The target is a DUF4234 domain-containing protein from Vibrio, and the sequence used here may be just one domain of it.

Target sequence: MDKLSSDVSFYVVSPKKFTVMYIGTLGFYGFYWMYKNWSIYRAASGEKIWPIARAIFFIFFLHSLCSKVTQSESLSSQGDLPKSLEWDATKYVLLSILGQISDRLSENEIALPYSFFVSLVLFPFMCQILYKIQLVINESQNDMFGDTNKKLSWLNYVWLSLGGALWLMVIFGGYLTIVGEI

Its binding site is mostly helical, with many aromatic and aliphatic side chains and a polar patch that includes acidic residues. The binder is a 69-residue minibinder that meets it mainly through its second and third helices and its tail.

Starting binder: SPARARRAEREKYLGPAPLARQIRRIAMYVRVVVKELTGASEDEADEIEDITEIILTIAGIAMILLQPD

The two are predicted to dock like this:
Amino acid sequence: MDKLSSDVSFYVVSPKKFTVMYIGTLGFYGFYWMYKNWSIYRAASGEKIWPIARAIFFIFFLHSLCSKVTQSESLSSQGDLPKSLEWDATKYVLLSILGQISDRLSENEIALPYSFFVSLVLFPFMCQILYKIQLVINESQNDMFGDTNKKLSWLNYVWLSLGGALWLMVIFGGYLTIVGEI
Amino acid sequence: SPARARRAEREKYLGPAPLARQIRRIAMYVRVVVKELTGASEDEADEIEDITEIILTIAGIAMILLQPD
Repeated sequence: MDKLSSDVSFYVVSPKKFTVMYIGTLGFYGFYWMYKNWSIYRAASGEKIWPIARAIFFIFFLHSLCSKVTQSESLSSQGDLPKSLEWDATKYVLLSILGQISDRLSENEIALPYSFFVSLVLFPFMCQILYKIQLVINESQNDMFGDTNKKLSWLNYVWLSLGGALWLMVIFGGYLTIVGEI
Repeated sequence: SPARARRAEREKYLGPAPLARQIRRIAMYVRVVVKELTGASEDEADEIEDITEIILTIAGIAMILLQPD
């Protein structure tokens, strides 16, 4: 089977590493993920793309990325019906908007304490959607398990340590809100 | 307060950016924790939230550009 025989490429990472980094950095790794996908796609395709801008404006470019991935997956897969990630991208965007609305409500002290925690509840589901997209990306690159990028680097551990500190603040803050002044 | 005004000005230009929205959410959690632990006034909490947003913005851009894999 021809490996990476198409003219387009995407970011390969093991799904486990992706999950650890995404959750461990409170979702910030998702912006790196978008940047890297568009950067690699630009280098392979020659299209004029500004990957940093697409990462900053993540949800406005998620459908575009999924469309490019689906096209590549269809070309590299045999005998299967075309797969679509359009609904997955839409779900991610809708969950993001819901979380943003809930955060805005919490900032204005509306519907507390529930509005404070909505984003935290949505977060695992948002991660799950990107996990599925990464599986399709890995399949399109003929590295289903992401073996070329599965170990955590020392810099990954630095970012995870910072994310861990922020997670402790989030968890402790939630506890204090419930116990102290609800 | 001056911090709240600075944050509002940033939101005017960067509010639609998903990265900015994530930063604001985390800064809100940090504000809650620091305020409860230290007994900070609302003005002090506003300053903490503003500074946290600036720091997280720098960290987020650094993560993207440093390419942690």

All structures and effects on binding described here are computed, not measured, and reflect how a structure prediction model judges the interface. Each trial alters the parent sequence, meaning the best design so far, and is compared with it.

What does Ile64→Asn do in the binder's third helix, where isoleucine rests against the target's Phe31, Tyr35 and Ile52? Predicted affinity falls sharply. The binder can no longer be placed with confidence, so its new contacts are unknown. A polar amide is probably a poor partner for this hydrophobic cluster.

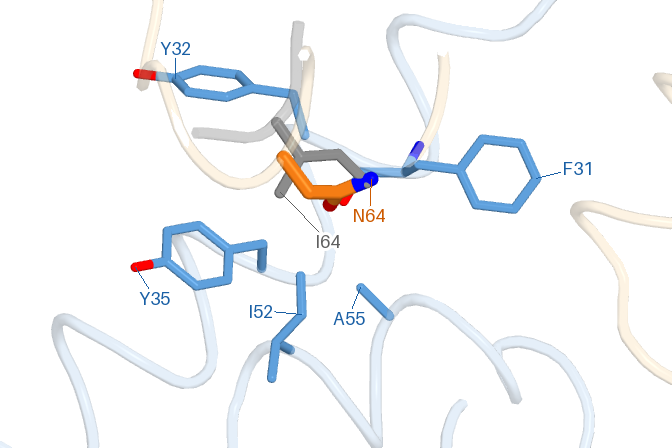
Ile64→Asn near target Phe31, Tyr35 and Ile52, with the old side chain gray, the new one orange and target residues blue. In every panel, a dashed line is a polar contact in that particular model; only those that persist from model to model count as bonds in the text.

How does Gln22→Tyr fare in the second helix, where glutamine hydrogen-bonds to the backbone of target Leu26 and touches Phe28? The predicted effect is neutral, and the parent sequence stays. The new ring hydrogen-bonds to the target's own Tyr22 and lies against its Leu26, Gly27, Phe28 and Phe31. These gains may only offset the lost backbone bond.

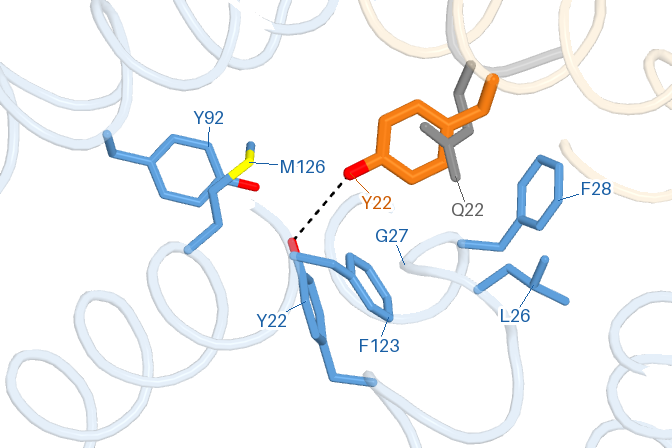
Gln22→Tyr beside target Tyr22, Leu26, Gly27 and Phe28.

What if Glu36→His and Ala59→Leu come together? The glutamate touches target Leu176, while the alanine only grazes target Trp159. This variant is expected to be a stronger binder, and both changes are carried forward. The histidine reaches target Phe172 as well as Leu176, and the leucine settles against Trp159. Nearby, binder Tyr29, Val32 and Leu56 gain contacts with target Gly173, Leu176 and Leu166, respectively. Fuller coverage of nonpolar surface is the likely reason, though neither change can be credited alone.

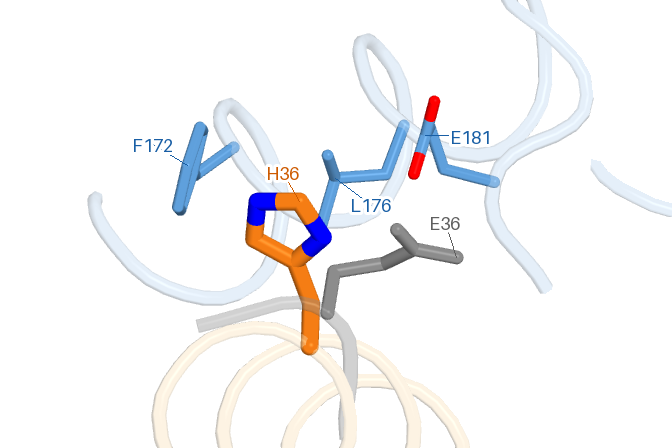
Glu36→His with target Phe172, Leu176 and Glu181.

Does His36→Lys matter, given that the histidine lies on target Phe172 and Leu176? Predicted affinity holds level, so histidine remains. Lysine keeps the Leu176 contact and forms a salt bridge with target Glu181, but leaves Phe172. The charge pair seems to be worth about as much as the ring packing it replaces.

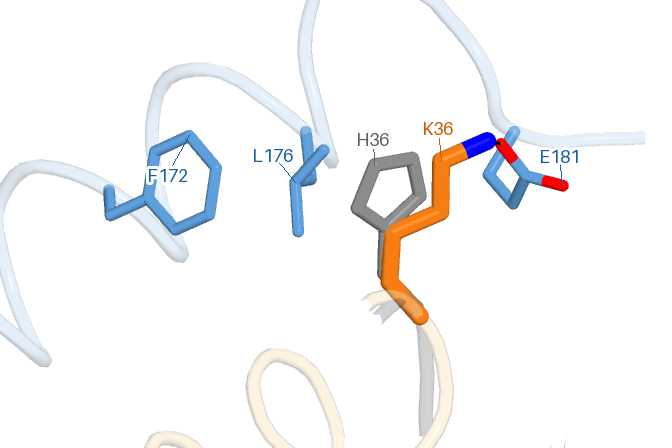
His36→Lys with target Phe172, Leu176 and Glu181.

What follows from pairing Leu19→Glu with Tyr29→Leu in the second helix? The original leucine touches target Phe28, Phe31 and Ile56. The tyrosine lies against target Phe116, Val170 and Gly173 and hydrogen-bonds to the Phe116 backbone. The pair is predicted to bind far worse, and no reliable bound arrangement emerges. A charge among aromatic rings and the loss of a broad side chain could each contribute.

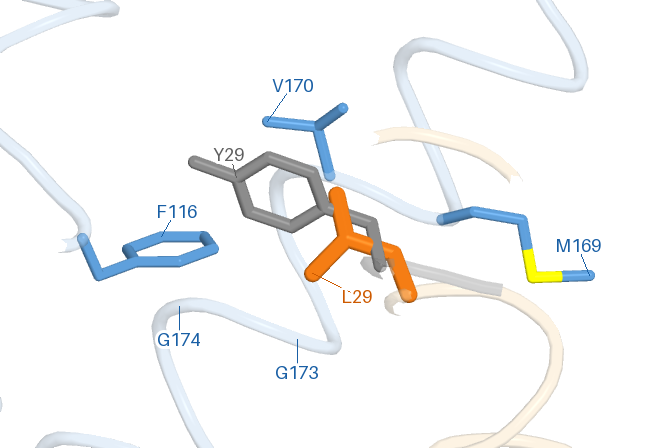
Tyr29→Leu near target Phe116, Val170 and Gly173.

How about Arg24→Lys, where the arginine forms a salt bridge with target Glu107 but also sits near the like-charged target Arg104? The variant is comparable by the score and is not kept. Lysine makes no lasting contact with the target, so an attraction and a repulsion may be disappearing together.

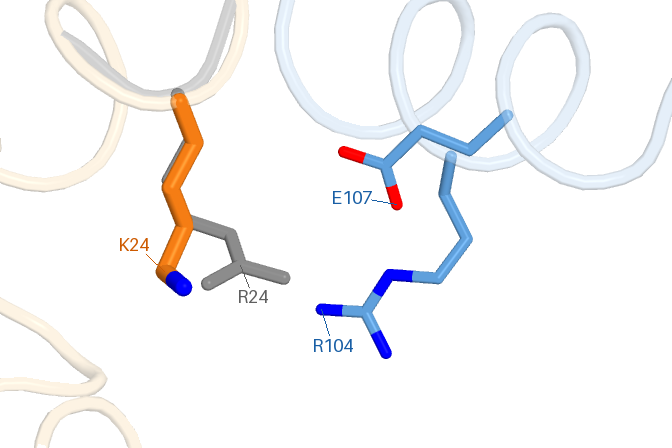
Arg24→Lys near target Arg104 and Glu107.

What comes of Met28→Arg, at a second-helix position touching target Ser106 and Phe116? Predicted affinity rises, and the change joins the parent sequence. Arginine hydrogen-bonds to the Ser106 backbone and lies along Ser106 and target Glu107. A long, positively charged hydrogen-bond donor plausibly suits this acidic part of the site better than methionine does.

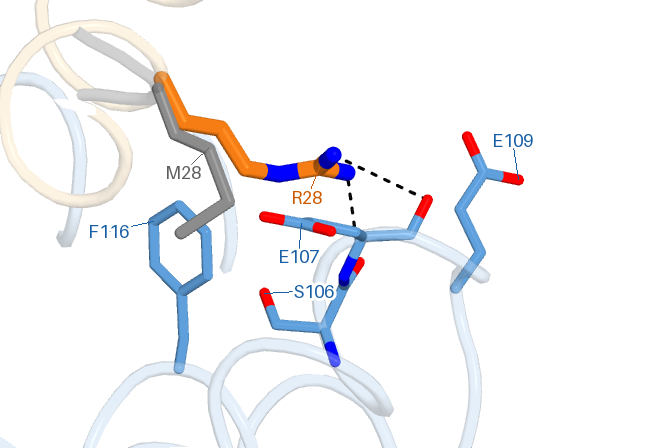
Met28→Arg with target Ser106, Glu107 and Phe116.

What happens when His36→Phe swaps the ring that rests on target Phe172 and Leu176? The design is predicted to bind about as well, and histidine stays. Phenylalanine touches the same residues, which suggests that the histidine's ring nitrogens are not essential.

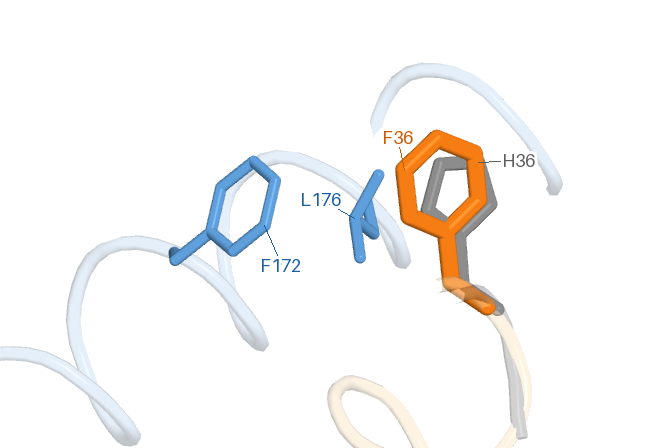
His36→Phe beside target Phe172 and Leu176.

How does the binder's tail respond to Asp69→Phe? The aspartate is held by backbone hydrogen bonds to the target's Tyr11, Lys17, Tyr29 and Tyr32. Predicted affinity is essentially unchanged, and the change is dropped. With phenylalanine, the bonds go to target Tyr32 and Asn149. Attachment through the backbone may explain why so different a side chain is tolerated.

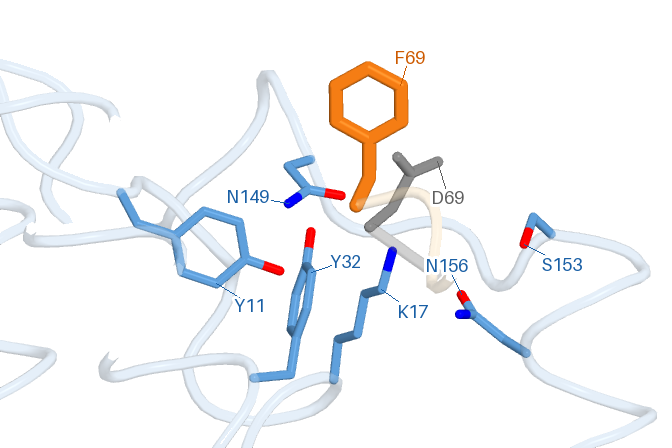
Asp69→Phe among target Tyr11, Lys17, Tyr32 and Asn149.

What do His36→Val and Gln67→Ile do jointly? The histidine covers target Phe172 and Leu176, and the glutamine, in the tail, touches target Tyr32. The predicted effect is strongly negative. Valine reaches only Leu176, while isoleucine contacts Tyr32 and target Trp159 and makes a backbone hydrogen bond to Tyr32. Shorter reach at binder position 36 or the loss of a polar group at 67 could be responsible, but the trial cannot separate them.

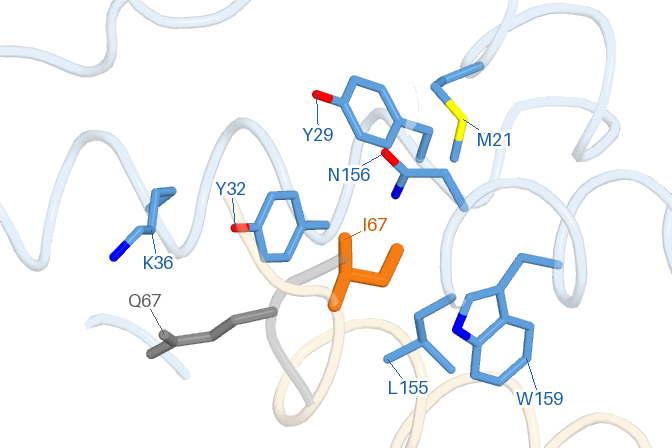
Gln67→Ile near target Tyr32, Asn156 and Trp159.

What is the effect of Val30→Met, where the second helix meets target Met169? The result is expected to be a weaker binder. The new side chain still touches Met169, but binder His36 parts from target Phe172, and binder Arg28 loses its bond to target Ser106. The extra length may nudge the helix out of position.

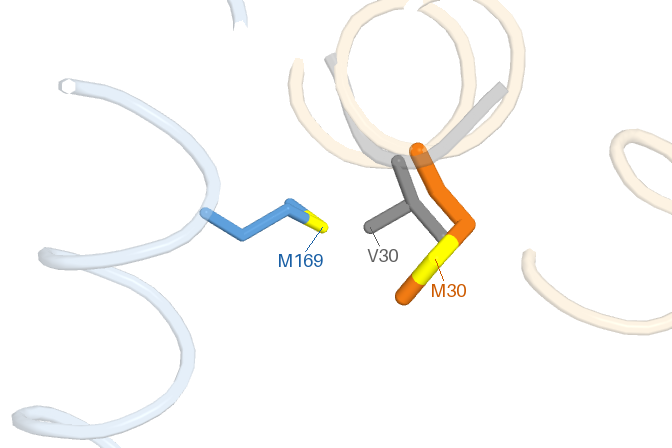
Val30→Met beside target Met169.

Where does Leu19→Asp lead, with the leucine lying against target Phe28 and Phe31? Predicted affinity falls. Aspartate retains only Phe31, and contacts shift elsewhere, with binder Gln22 leaving target Phe28 and binder Ile26 leaving target Leu166. A short, charged side chain probably covers these rings poorly and is costly to remove from water.

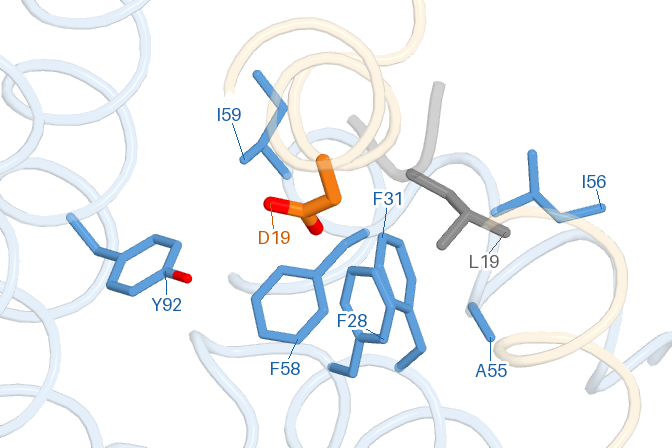
Leu19→Asp near target Phe28, Phe31 and Ile56.

And His36→Arg combined with Ile55→Ala? The histidine contacts target Phe172 and Leu176, whereas the isoleucine, in the third helix, has no consistent partner on the target. The combination is inferior by the score. Arginine keeps only Leu176, and alanine also stays clear of the target. Since lysine gives up Phe172 at no predicted cost, that loss alone is an incomplete explanation. Arginine's lack of a compensating salt bridge may matter, or alanine may weaken the binder's own packing.

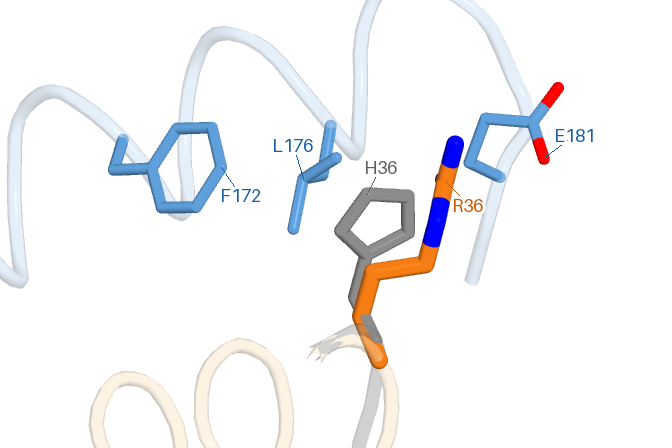
His36→Arg with target Phe172, Leu176 and Glu181.

How does Val30→Leu compare with the valine that touches target Met169? It is predicted to bind much worse. Leucine adds a contact with target Leu166, yet binder Arg21 and Arg28 lose hydrogen bonds to target Ser96 and Ser106, and binder Tyr29 leaves target Gly173. Taken with the methionine result, this suggests that the position has little room for anything larger than valine.

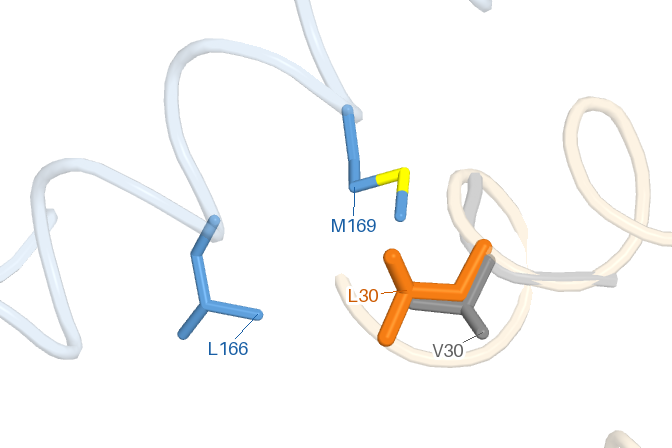
Val30→Leu beside target Leu166 and Met169.

What does Arg28→Ser mean for a position that lies along target Ser106 and Glu107 and bonds to the Ser106 backbone? Predicted affinity falls steeply. Serine has no stable contact with the target. Polarity alone is apparently not enough, and the side chain must also be long enough to reach the acidic patch.

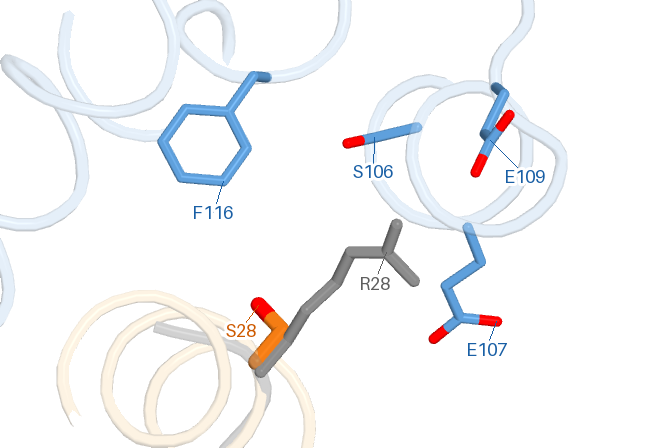
Arg28→Ser with target Ser106, Glu107 and Phe116.

What results from Ile26→Pro, where the isoleucine sits among target Leu26, Phe28 and Leu166? The predicted effect is negative. Of those partners, proline keeps just Leu166. It also lacks the backbone amide hydrogen that a helix relies on, so strain in the second helix may add to the lost packing.

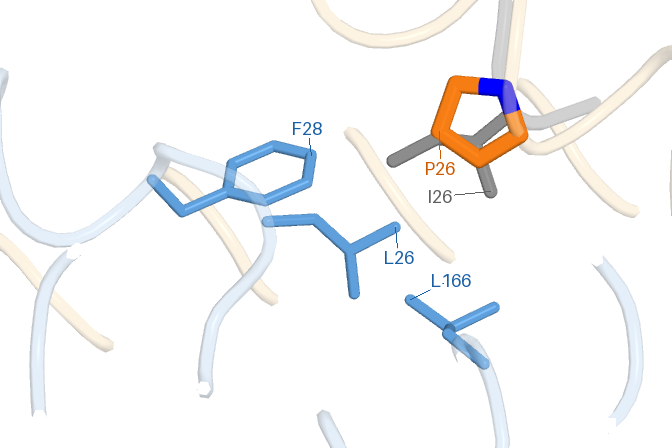
Ile26→Pro among target Leu26, Phe28 and Leu166.

How does the binder take Tyr29→Phe? Its tyrosine hydrogen-bonds to the backbone of target Phe116 and rests on Phe116, Val170 and Gly173. Predicted affinity hardly moves, and tyrosine is retained. Phenylalanine loses the hydrogen bond but preserves the packing and extends it to target Gly174. The ring, lying where glycines leave room on the target helix, appears to matter more than the hydroxyl.

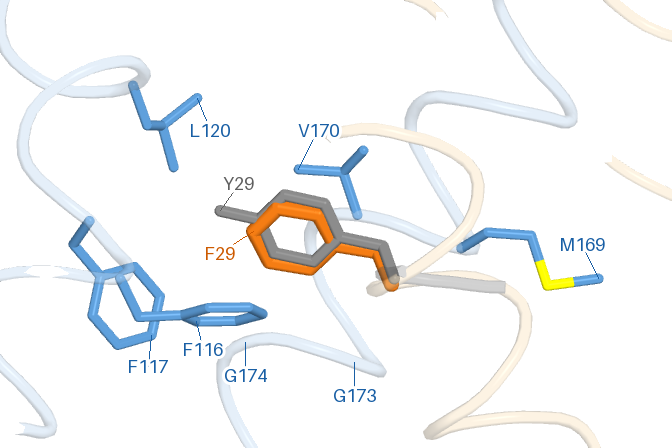
Tyr29→Phe near target Phe116, Val170, Gly173 and Gly174.

What about Ile23→Ala, at a second-helix position touching target Phe28? This variant is predicted to bind better and becomes the parent sequence. Alanine still meets Phe28, and the surroundings readjust. Binder Gln22 gains target Phe31, while binder Arg7 and Arg28 form salt bridges with target Glu107 and Asp103, respectively. In exchange, Arg28 gives up its bond to target Ser106, and binder Pro18 leaves target Phe58 and Ile59. Less bulk may let the helix seat itself more favorably.

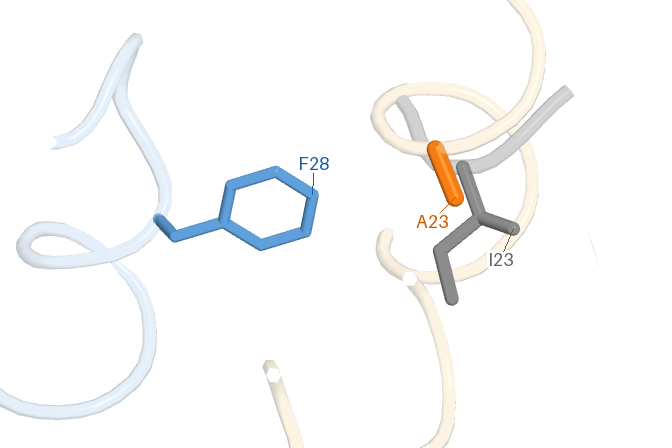
Ile23→Ala beside target Phe28.

The best design overall carries Ile23→Ala, Met28→Arg, Glu36→His and Ala59→Leu. It is expected to be a far stronger binder than the starting sequence, and its interface is modelled with confidence.

Final binder: SPARARRAEREKYLGPAPLARQARRIARYVRVVVKHLTGASEDEADEIEDITEIILTILGIAMILLQPD

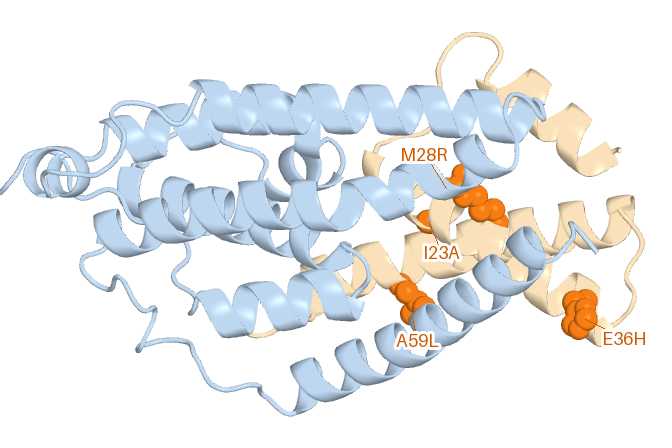
The whole final complex, with the target pale blue, the binder pale orange and side chains that differ from the start as orange spheres.

What, then, does this target want from a binder? The predictions favor hydrophobic side chains over the region around its Phe28, Phe31 and Tyr35, supplied by binder Leu19, Ile26 and Ile64, with a small alanine at position 23. At the acidic patch formed by target Asp103 and Glu107, they favor a long, positive side chain at binder position 28, where arginine joins the modelled salt bridges of binder Arg7 and Arg25.

Along the target helix that runs from Trp159 to Leu176, the predictions favor an aromatic ring at binder position 29, a compact valine at 30, and the combination of His36 and Leu59. Lysine or phenylalanine serves about equally at binder position 36, and positions 22, 24 and 69 each tolerate the one alternative tried.

The changes to avoid in the binder, by these predictions, are an acidic residue at 19, proline at 26, a short side chain at 28, extra bulk at 30 and a polar residue at 64. His36→Val with Gln67→Ile, His36→Arg with Ile55→Ala, and Leu19→Glu with Tyr29→Leu are disfavored as pairs, with each change's share unresolved.